Interviewer: The target is the cellobiose-specific IIA component of a Bacillaceae PTS system: MMDRQEETIFQMILHSGNGKSLAMEAISFARMDNFSEAENALKEAEKEINEAHRLQTALIQEEVSGKGIPVSLLMVHAQDHLMTAITVKELANELIRLYRKMNGGEKE

The starting antibody Fv, numbered sequentially along each chain, is: VH: EVQLVQSGAEVKKPGESLKISCKGSGYTYFNDLIAWVRQMPGKGLEWMGMIIIDDGLARYSPSFQGQVTISADKSITTAYLQWSSLKASDTAMYYCAREELGRSSAFEYWGQGTLVTVSS VL: DIVMTQTPLSSPVTLGQPASISCRSSQSVDEKNGNIIFSWLQQRPGQPPRLLIYKVKNLFSGVPDRFSGSGAGTDFTLKISRVEAEDVGVYYCMQTNFYIATFGGGTKVEIK

Structure prediction before any mutation:
Amino acid sequence: MMDRQEETIFQMILHSGNGKSLAMEAISFARMDNFSEAENALKEAEKEINEAHRLQTALIQEEVSGKGIPVSLLMVHAQDHLMTAITVKELANELIRLYRKMNGGEKE
Amino acid sequence: EVQLVQSGAEVKKPGESLKISCKGSGYTYFNDLIAWVRQMPGKGLEWMGMIIIDDGLARYSPSFQGQVTISADKSITTAYLQWSSLKASDTAMYYCAREELGRSSAFEYWGQGTLVTVSS
Amino acid sequence: DIVMTQTPLSSPVTLGQPASISCRSSQSVDEKNGNIIFSWLQQRPGQPPRLLIYKVKNLFSGVPDRFSGSGAGTDFTLKISRVEAEDVGVYYCMQTNFYIATFGGGTKVEIK
């Protein structure tokens, strides 16, 4: 039904989307001073983004070896999801640090 | 709280078209994944396919590829399952289910079901 | 593709006694990074399915601790330490291979 490279592209979209959502949840946990769950959510976000990156790397390696596929709009869409997910995760990490600093500054 | 509310029961004749819906509510950040599951009378659960609401991208079980269409309207957070021409063998309960964002990777939320009866 | 075989098909159980449900997958459900996406669902009579256990052994919110899950590879088990009247229904195993779900055939638990 779906070839291996088309499946890979679809999975990049899913893993990237999950990573973005988990990163946003991490920010929400930090906003509520639940830093333990914030760190857990961020770790899960990182795992999802790393999986999407691994899939992207596999496609690049096939292209370099001469077995690549033509660029498609769906591939560009998947790439956009991955790049935005990386950005959101990085900003989430900085926001968690900010919330932690604000909370620590209010302790006794 | 996440809720999935499905459209009401349908009684149809063979050859008629049908579109049933699954409306989500509650909080989500990105990419809702909604699956459709068939349960024939007295039988188990069958995964029919899924859709990414925000992207409109659908995937189908091989058994259902070409038999149904899964679509979405993200502006109202609604997924659809539709038939162009119903058969008596389409008589079943149809559930939608939503995967929670990343943590469980399972169907945490289920709709109440839509009973579809196809008979002369 | 992947076939999930549950045993037994029916499990009549005396109240307060344990129940055990097995699920065998035709292919290993182990994922890279040790992430096993395997779940158990409960469907009480006349109700939609509900999630009991996700990622092999984690209880979903609101599920009593008399339920437990275990397994790896191709073999997975759901246990109910003390069956109660509310546990009557059909139990399904489920595995997900990155958005494609496969259900077992179901196991009916009933009070004898």

All structures and binding outcomes here are predicted, not measured.

Is binding tighter or looser after heavy M50V and R59F?

Designer: Far looser, by prediction, so the starting design remains our reference. Both original CDR-H2 residues lie against target F10, and heavy R59 also touches target M2. The variant has no reliable pose, so disturbed packing around F10 is only an inference.

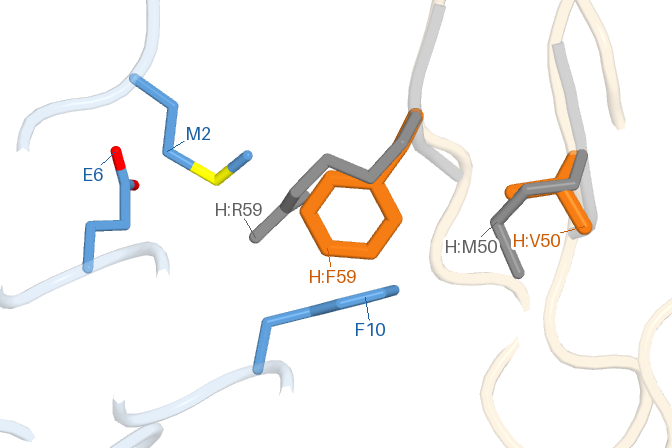
Heavy R59F and M50V overlaid on the earlier pose near target M2, E6 and F10, with old side chains gray, new ones orange and target residues blue. Here and below, any dashes link polar atoms that lie close in one sampled model; the description keeps to bonds found in a majority of the models.

Interviewer: Would heavy L57M and L101Y hold the target more firmly?

Designer: No, about as firmly in the model, and neither is kept. Methionine adds target I13 to the leucine's contacts with F10 and L74. In CDR-H3, tyrosine turns a glancing contact into packing on target L14 and N18, with hydrogen bonds to H15 and N18. Meanwhile, heavy Y29 loses its hydrogen bond to target S28.

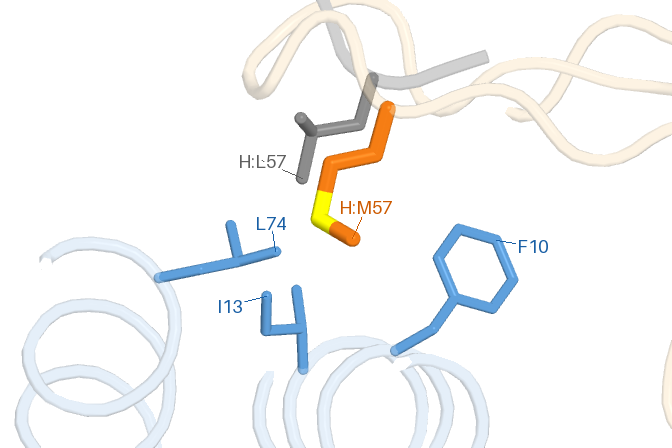
Heavy L57M beside target F10, I13 and L74.

Interviewer: Do heavy Y29V and light Y99R reduce affinity?

Designer: Yes, predicted affinity falls. Heavy Y29, in CDR-H1, meets target S21, M24 and S28. Light Y99, in CDR-L3, covers target F10 and L14 and hydrogen-bonds to E7. Arginine may suit that hydrophobic patch poorly, but the variant cannot be placed with confidence.

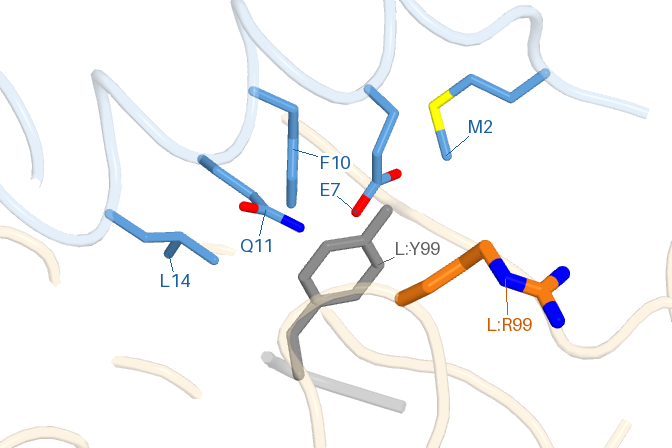
Light Y99R overlaid on the earlier pose near target E7, F10 and L14.

Interviewer: Is complex formation favoured or disfavoured by heavy R59F with light Y99N?

Designer: Strongly disfavoured, as computed. Both original residues touch target F10, and a small, polar asparagine probably cannot replace the tyrosine ring. Without a dependable pose, the new contacts are unknown.

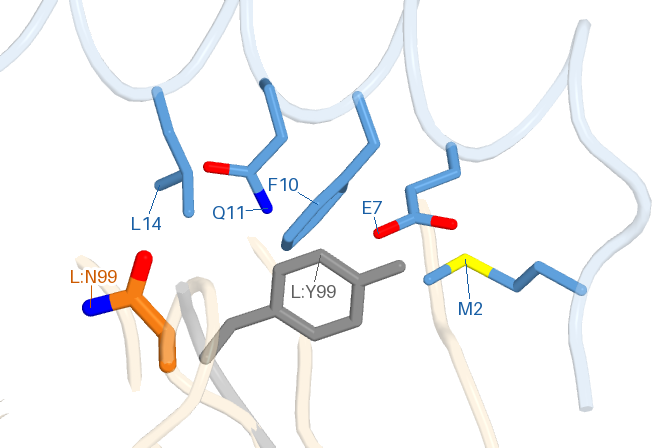
Light Y99N with target E7, F10 and L14.

Interviewer: What is your best estimate for heavy Y29R and R59G: do they strengthen, weaken or preserve binding?

Designer: They weaken it greatly, by this estimate. Glycine removes the side chain that lies on target M2 and F10, while arginine replaces the ring beside target M24. Either could matter, and no convincing pose emerges.

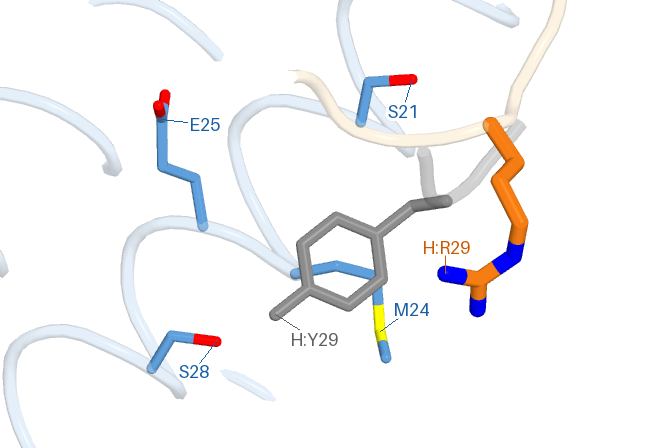
Heavy Y29R with target S21, M24, E25 and S28.

Interviewer: Will the target be bound less tightly after heavy Y29N and L101H?

Designer: No, about equally tightly in the prediction, and the reference stands. Asparagine gives up the tyrosine's contacts, while histidine settles against target S21, which leucine only grazes. Heavy Y29 therefore seems dispensable, unless the histidine compensates.

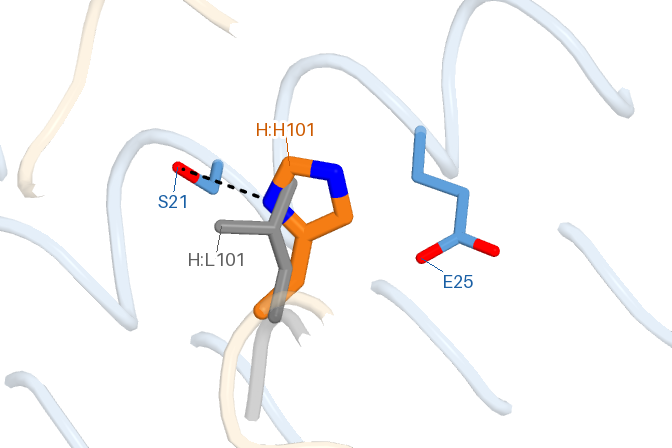
Heavy L101H near target S21 and E25.

Interviewer: Tighter or looser after heavy Y29L and light Y99L?

Designer: Much looser, as modelled, with no trustworthy pose. Since heavy Y29 can be replaced, I suspect light Y99. Leucine is hydrophobic, but lacks both the ring and the hydroxyl that bonds to target E7.

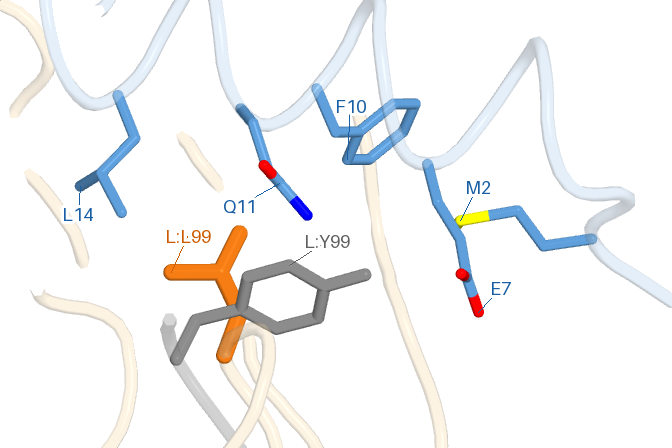
Light Y99L beside target E7, F10 and L14.

Interviewer: With heavy L101P and light K32S, would the binder hold on more firmly?

Designer: No, its predicted grip is about the same, so neither carries forward. Proline rests on target S21. Serine, in CDR-L1, removes a positive charge near target R54 but also the packing against it, and those effects may cancel.

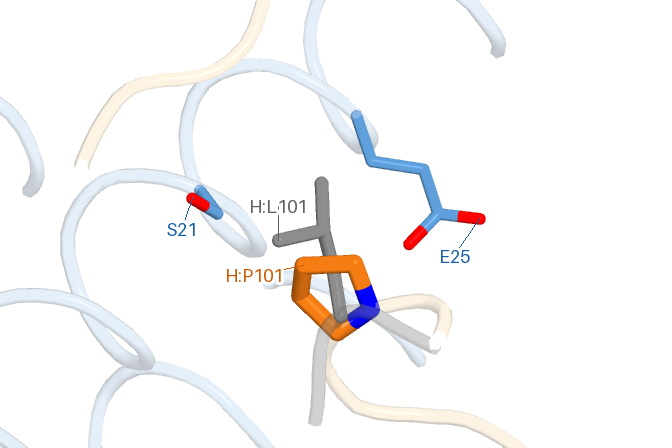
Heavy L101P near target S21 and E25.

Interviewer: Do heavy G102R and light N33Q reduce affinity?

Designer: No, they raise predicted affinity greatly, and this becomes the reference. Where glycine only skims the helix, the CDR-H3 arginine lies along target N18, S21 and L22 and forms a salt bridge with E25. Heavy N31 gains a hydrogen bond to the backbone of target L14, though heavy Y29 loses its bond to target S28. Light Q33 makes no lasting contact, so the arginine is the likelier cause, although this trial doesn't isolate it.

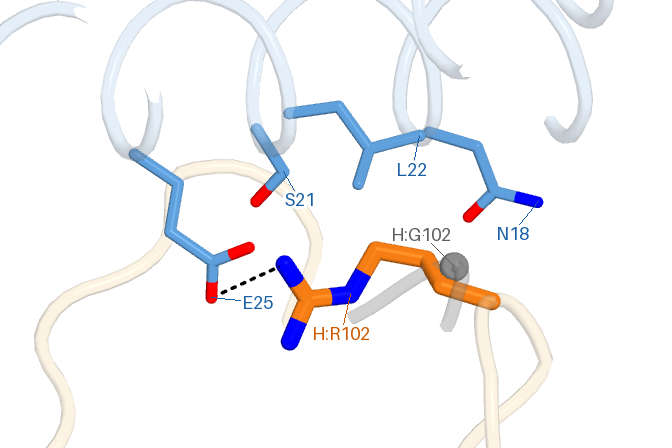
Heavy G102R with target N18, S21, L22 and E25.

Interviewer: Do heavy R102F and light F98N favour or disfavour the complex?

Designer: They disfavour it in the model. At heavy 102, phenylalanine keeps the packing but cannot pair with target E25. Light N98 trades the ring's contacts with target Q11, L14 and H15 for a hydrogen bond to Q11. Either loss could be responsible.

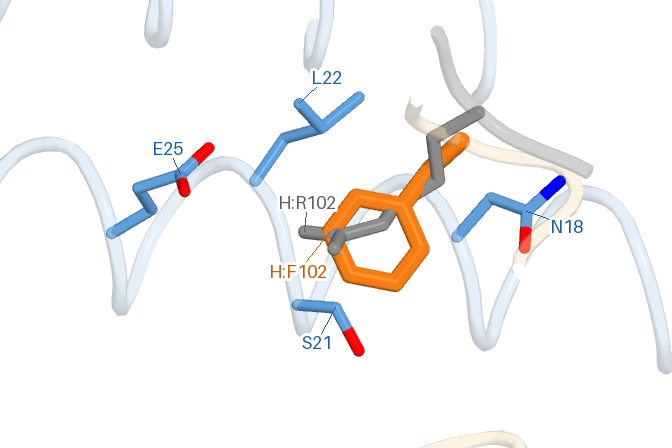
Heavy R102F with target N18, S21, L22 and E25.

Interviewer: Would you expect heavy M50W and L57V to strengthen, weaken or preserve binding?

Designer: I expect them to weaken it sharply. Tryptophan reaches target L14 as well as F10, and valine touches F10 where leucine touches L74. However, heavy I52 leaves target F10, and light Y99 loses its bond to target E7. The bulky tryptophan may be displacing its neighbours.

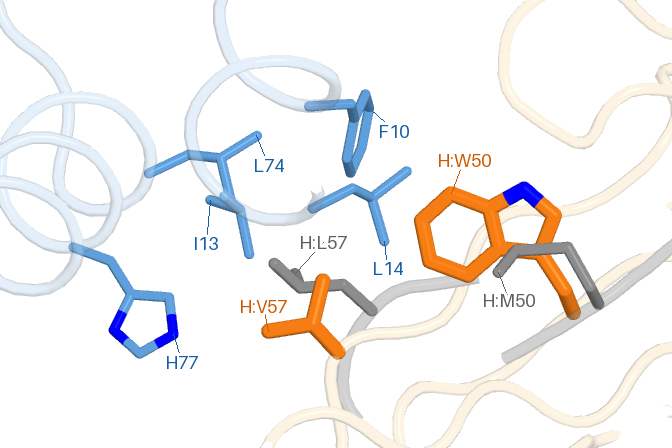
Heavy L57V and M50W among target F10, L14 and L74.

Interviewer: Will the target be held less tightly after heavy F30T and light K32S?

Designer: No, more tightly by prediction, and both join the reference. Threonine gives up the ring's packing on target K20 and M24 and just brushes S21. Elsewhere, heavy Y29 gains packing on target S28, and heavy R103 on target E44, so a smaller residue may let the loops settle differently. Light 32 has no stable contact before or after, but a contribution cannot be excluded.

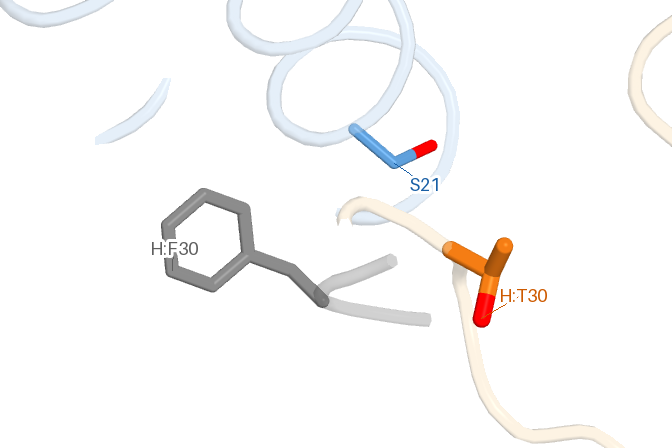
Heavy F30T beside target S21, with the two binders superimposed.

Interviewer: Tighter or looser with heavy L33N and light I100K?

Designer: Looser, as computed. Heavy 33 exchanges packing on target L14 for a hydrogen bond to N18, perhaps a poor return for lost hydrophobic cover. Heavy R102 also loses a hydrogen bond to target S21, and heavy R103 its salt bridge with target E44. Neither residue at light 100 engages the target steadily.

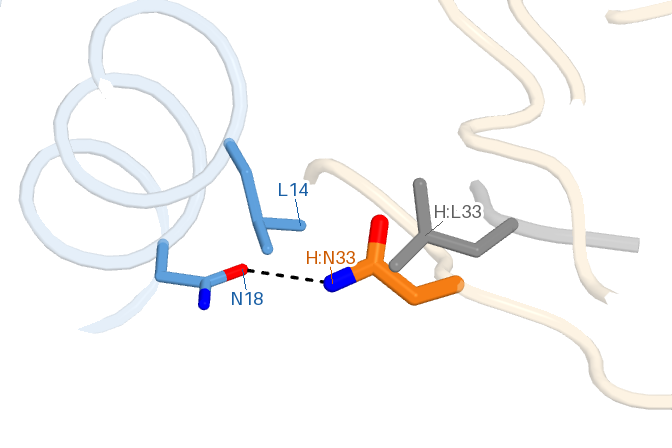
Heavy L33N with target L14 and N18.

Interviewer: Would heavy E99F and light N35D give a firmer hold?

Designer: No, the predicted hold is far weaker. Neither position touches the target consistently, before or after, so direct contacts don't explain it. Salt bridges from heavy R59 to target E7 and heavy R103 to target E25 disappear, suggesting an indirect effect on loop shape.

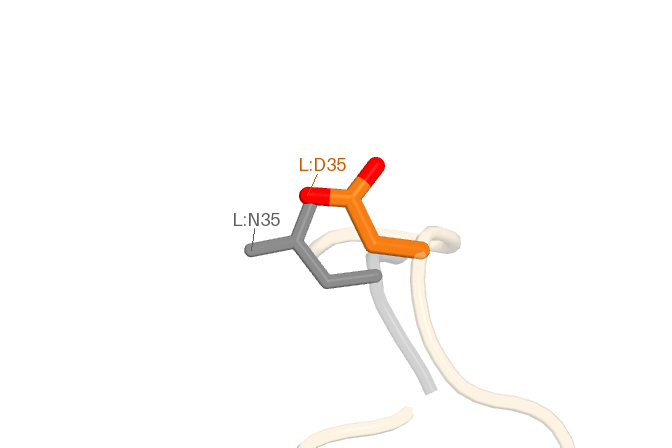
Light N35D with the two binders superimposed and no target residue close enough to draw.

Interviewer: Do heavy L33N and S105G reduce affinity?

Designer: Yes, modelled affinity drops steeply. Asparagine again swaps target L14 for N18, and heavy R102 loses its packing on N18 and its bond to S21. Heavy 105 makes no lasting contact either way, though glycine might make CDR-H3 more flexible.

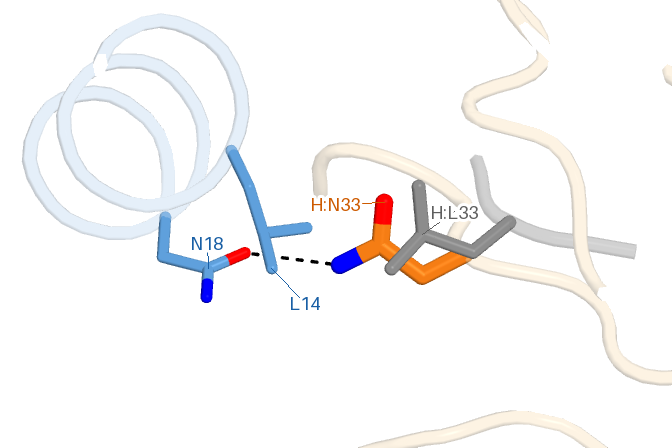
Heavy L33N beside target L14 and N18.

Interviewer: Is the complex favoured or disfavoured by heavy R103Y and light F38L?

Designer: Neither, in the prediction, so the reference is unchanged. Tyrosine replaces salt bridges to target E25 and E44 with packing on L22 and a hydrogen bond to E25, apparently an even exchange. Light 38 has no steady contact in either form.

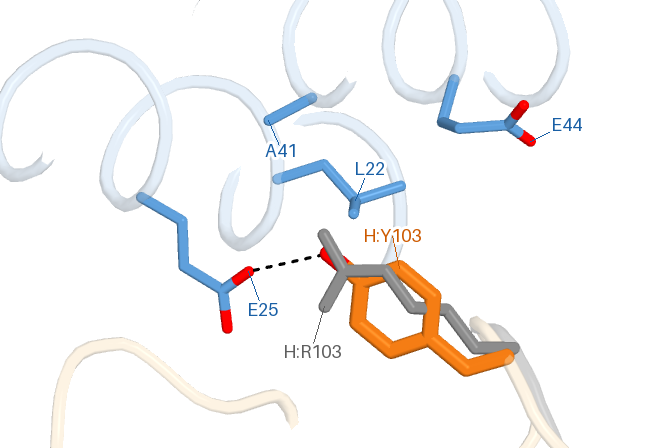
Heavy R103Y among target L22, E25, A41 and E44.

Interviewer: By your estimate, do light E31N and N35D strengthen, weaken or preserve binding?

Designer: They weaken it greatly, by this estimate. Neither CDR-L1 position binds the target directly, so the cause is unclear, though heavy R102 loses its bond to target S21 and heavy R103 its bridge to target E25. Both trials containing light N35D fare badly, which makes it a suspect.

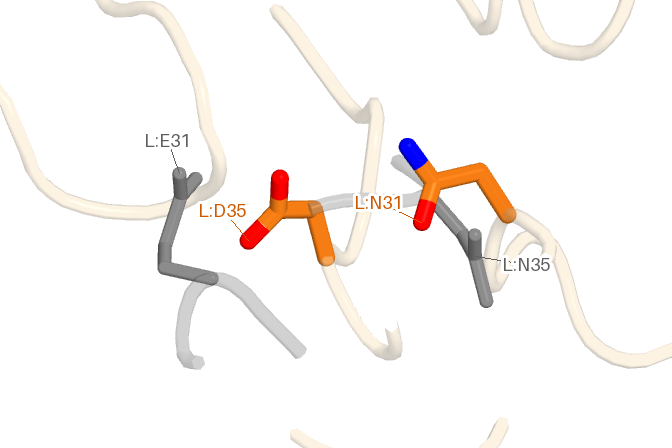
Light N35D and E31N, with no target residue near enough to show.

Interviewer: Will the target be bound less tightly after heavy R103Y and light F98N?

Designer: Yes, far less tightly in the model. The tyrosine now merely grazes target E37 and N40. Light N98 hydrogen-bonds to target Q11 and H15 but no longer covers L14. Because heavy R103Y is tolerated in another pairing, losing the light F98 ring is the likelier cause.

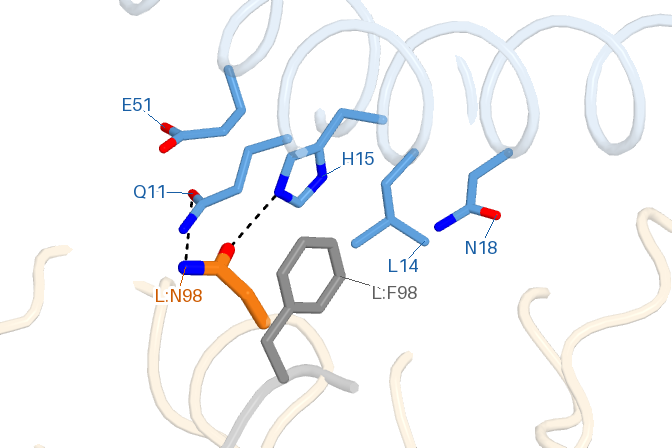
Light F98N with target Q11, L14 and H15.

Interviewer: Which design comes out best overall?

Designer: The one carrying heavy F30T and G102R with light K32S and N33Q. It has a confidently modelled interface and is predicted to bind far better than the start: VH: EVQLVQSGAEVKKPGESLKISCKGSGYTYTNDLIAWVRQMPGKGLEWMGMIIIDDGLARYSPSFQGQVTISADKSITTAYLQWSSLKASDTAMYYCAREELRRSSAFEYWGQGTLVTVSS VL: DIVMTQTPLSSPVTLGQPASISCRSSQSVDESQGNIIFSWLQQRPGQPPRLLIYKVKNLFSGVPDRFSGSGAGTDFTLKISRVEAEDVGVYYCMQTNFYIATFGGGTKVEIK

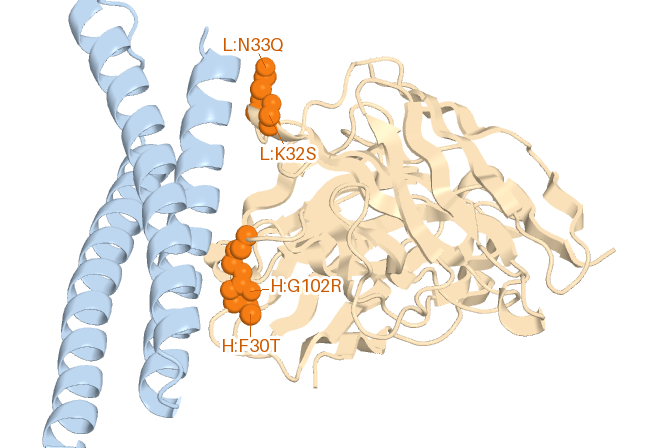
The whole final complex, with the target pale blue, the binder pale orange and side chains that differ from the start as orange spheres.

Interviewer: What does this target want from a binder?

Designer: The predictions favour hydrophobic cover over target F10 and L14, supplied by heavy L33, M50 and I52 and the rings of light F98 and Y99. Around that patch, heavy R59 and light Y99 hold target E7, heavy L57 meets target L74, and heavy D55 hydrogen-bonds to target H77 and H81.

They also favour a long, positive side chain at heavy 102, reaching target E25, and apparently a small one at heavy 30. Heavy 101 seems tolerant, as do heavy 29 and 103 in some pairings.

They argue against trading packing on target L14 for hydrogen bonds, resizing heavy M50, or replacing heavy R59 or light Y99. Positions without direct contacts, such as light N35, deserve caution too. Since the mutations all come in pairs, each single-position preference remains an inference.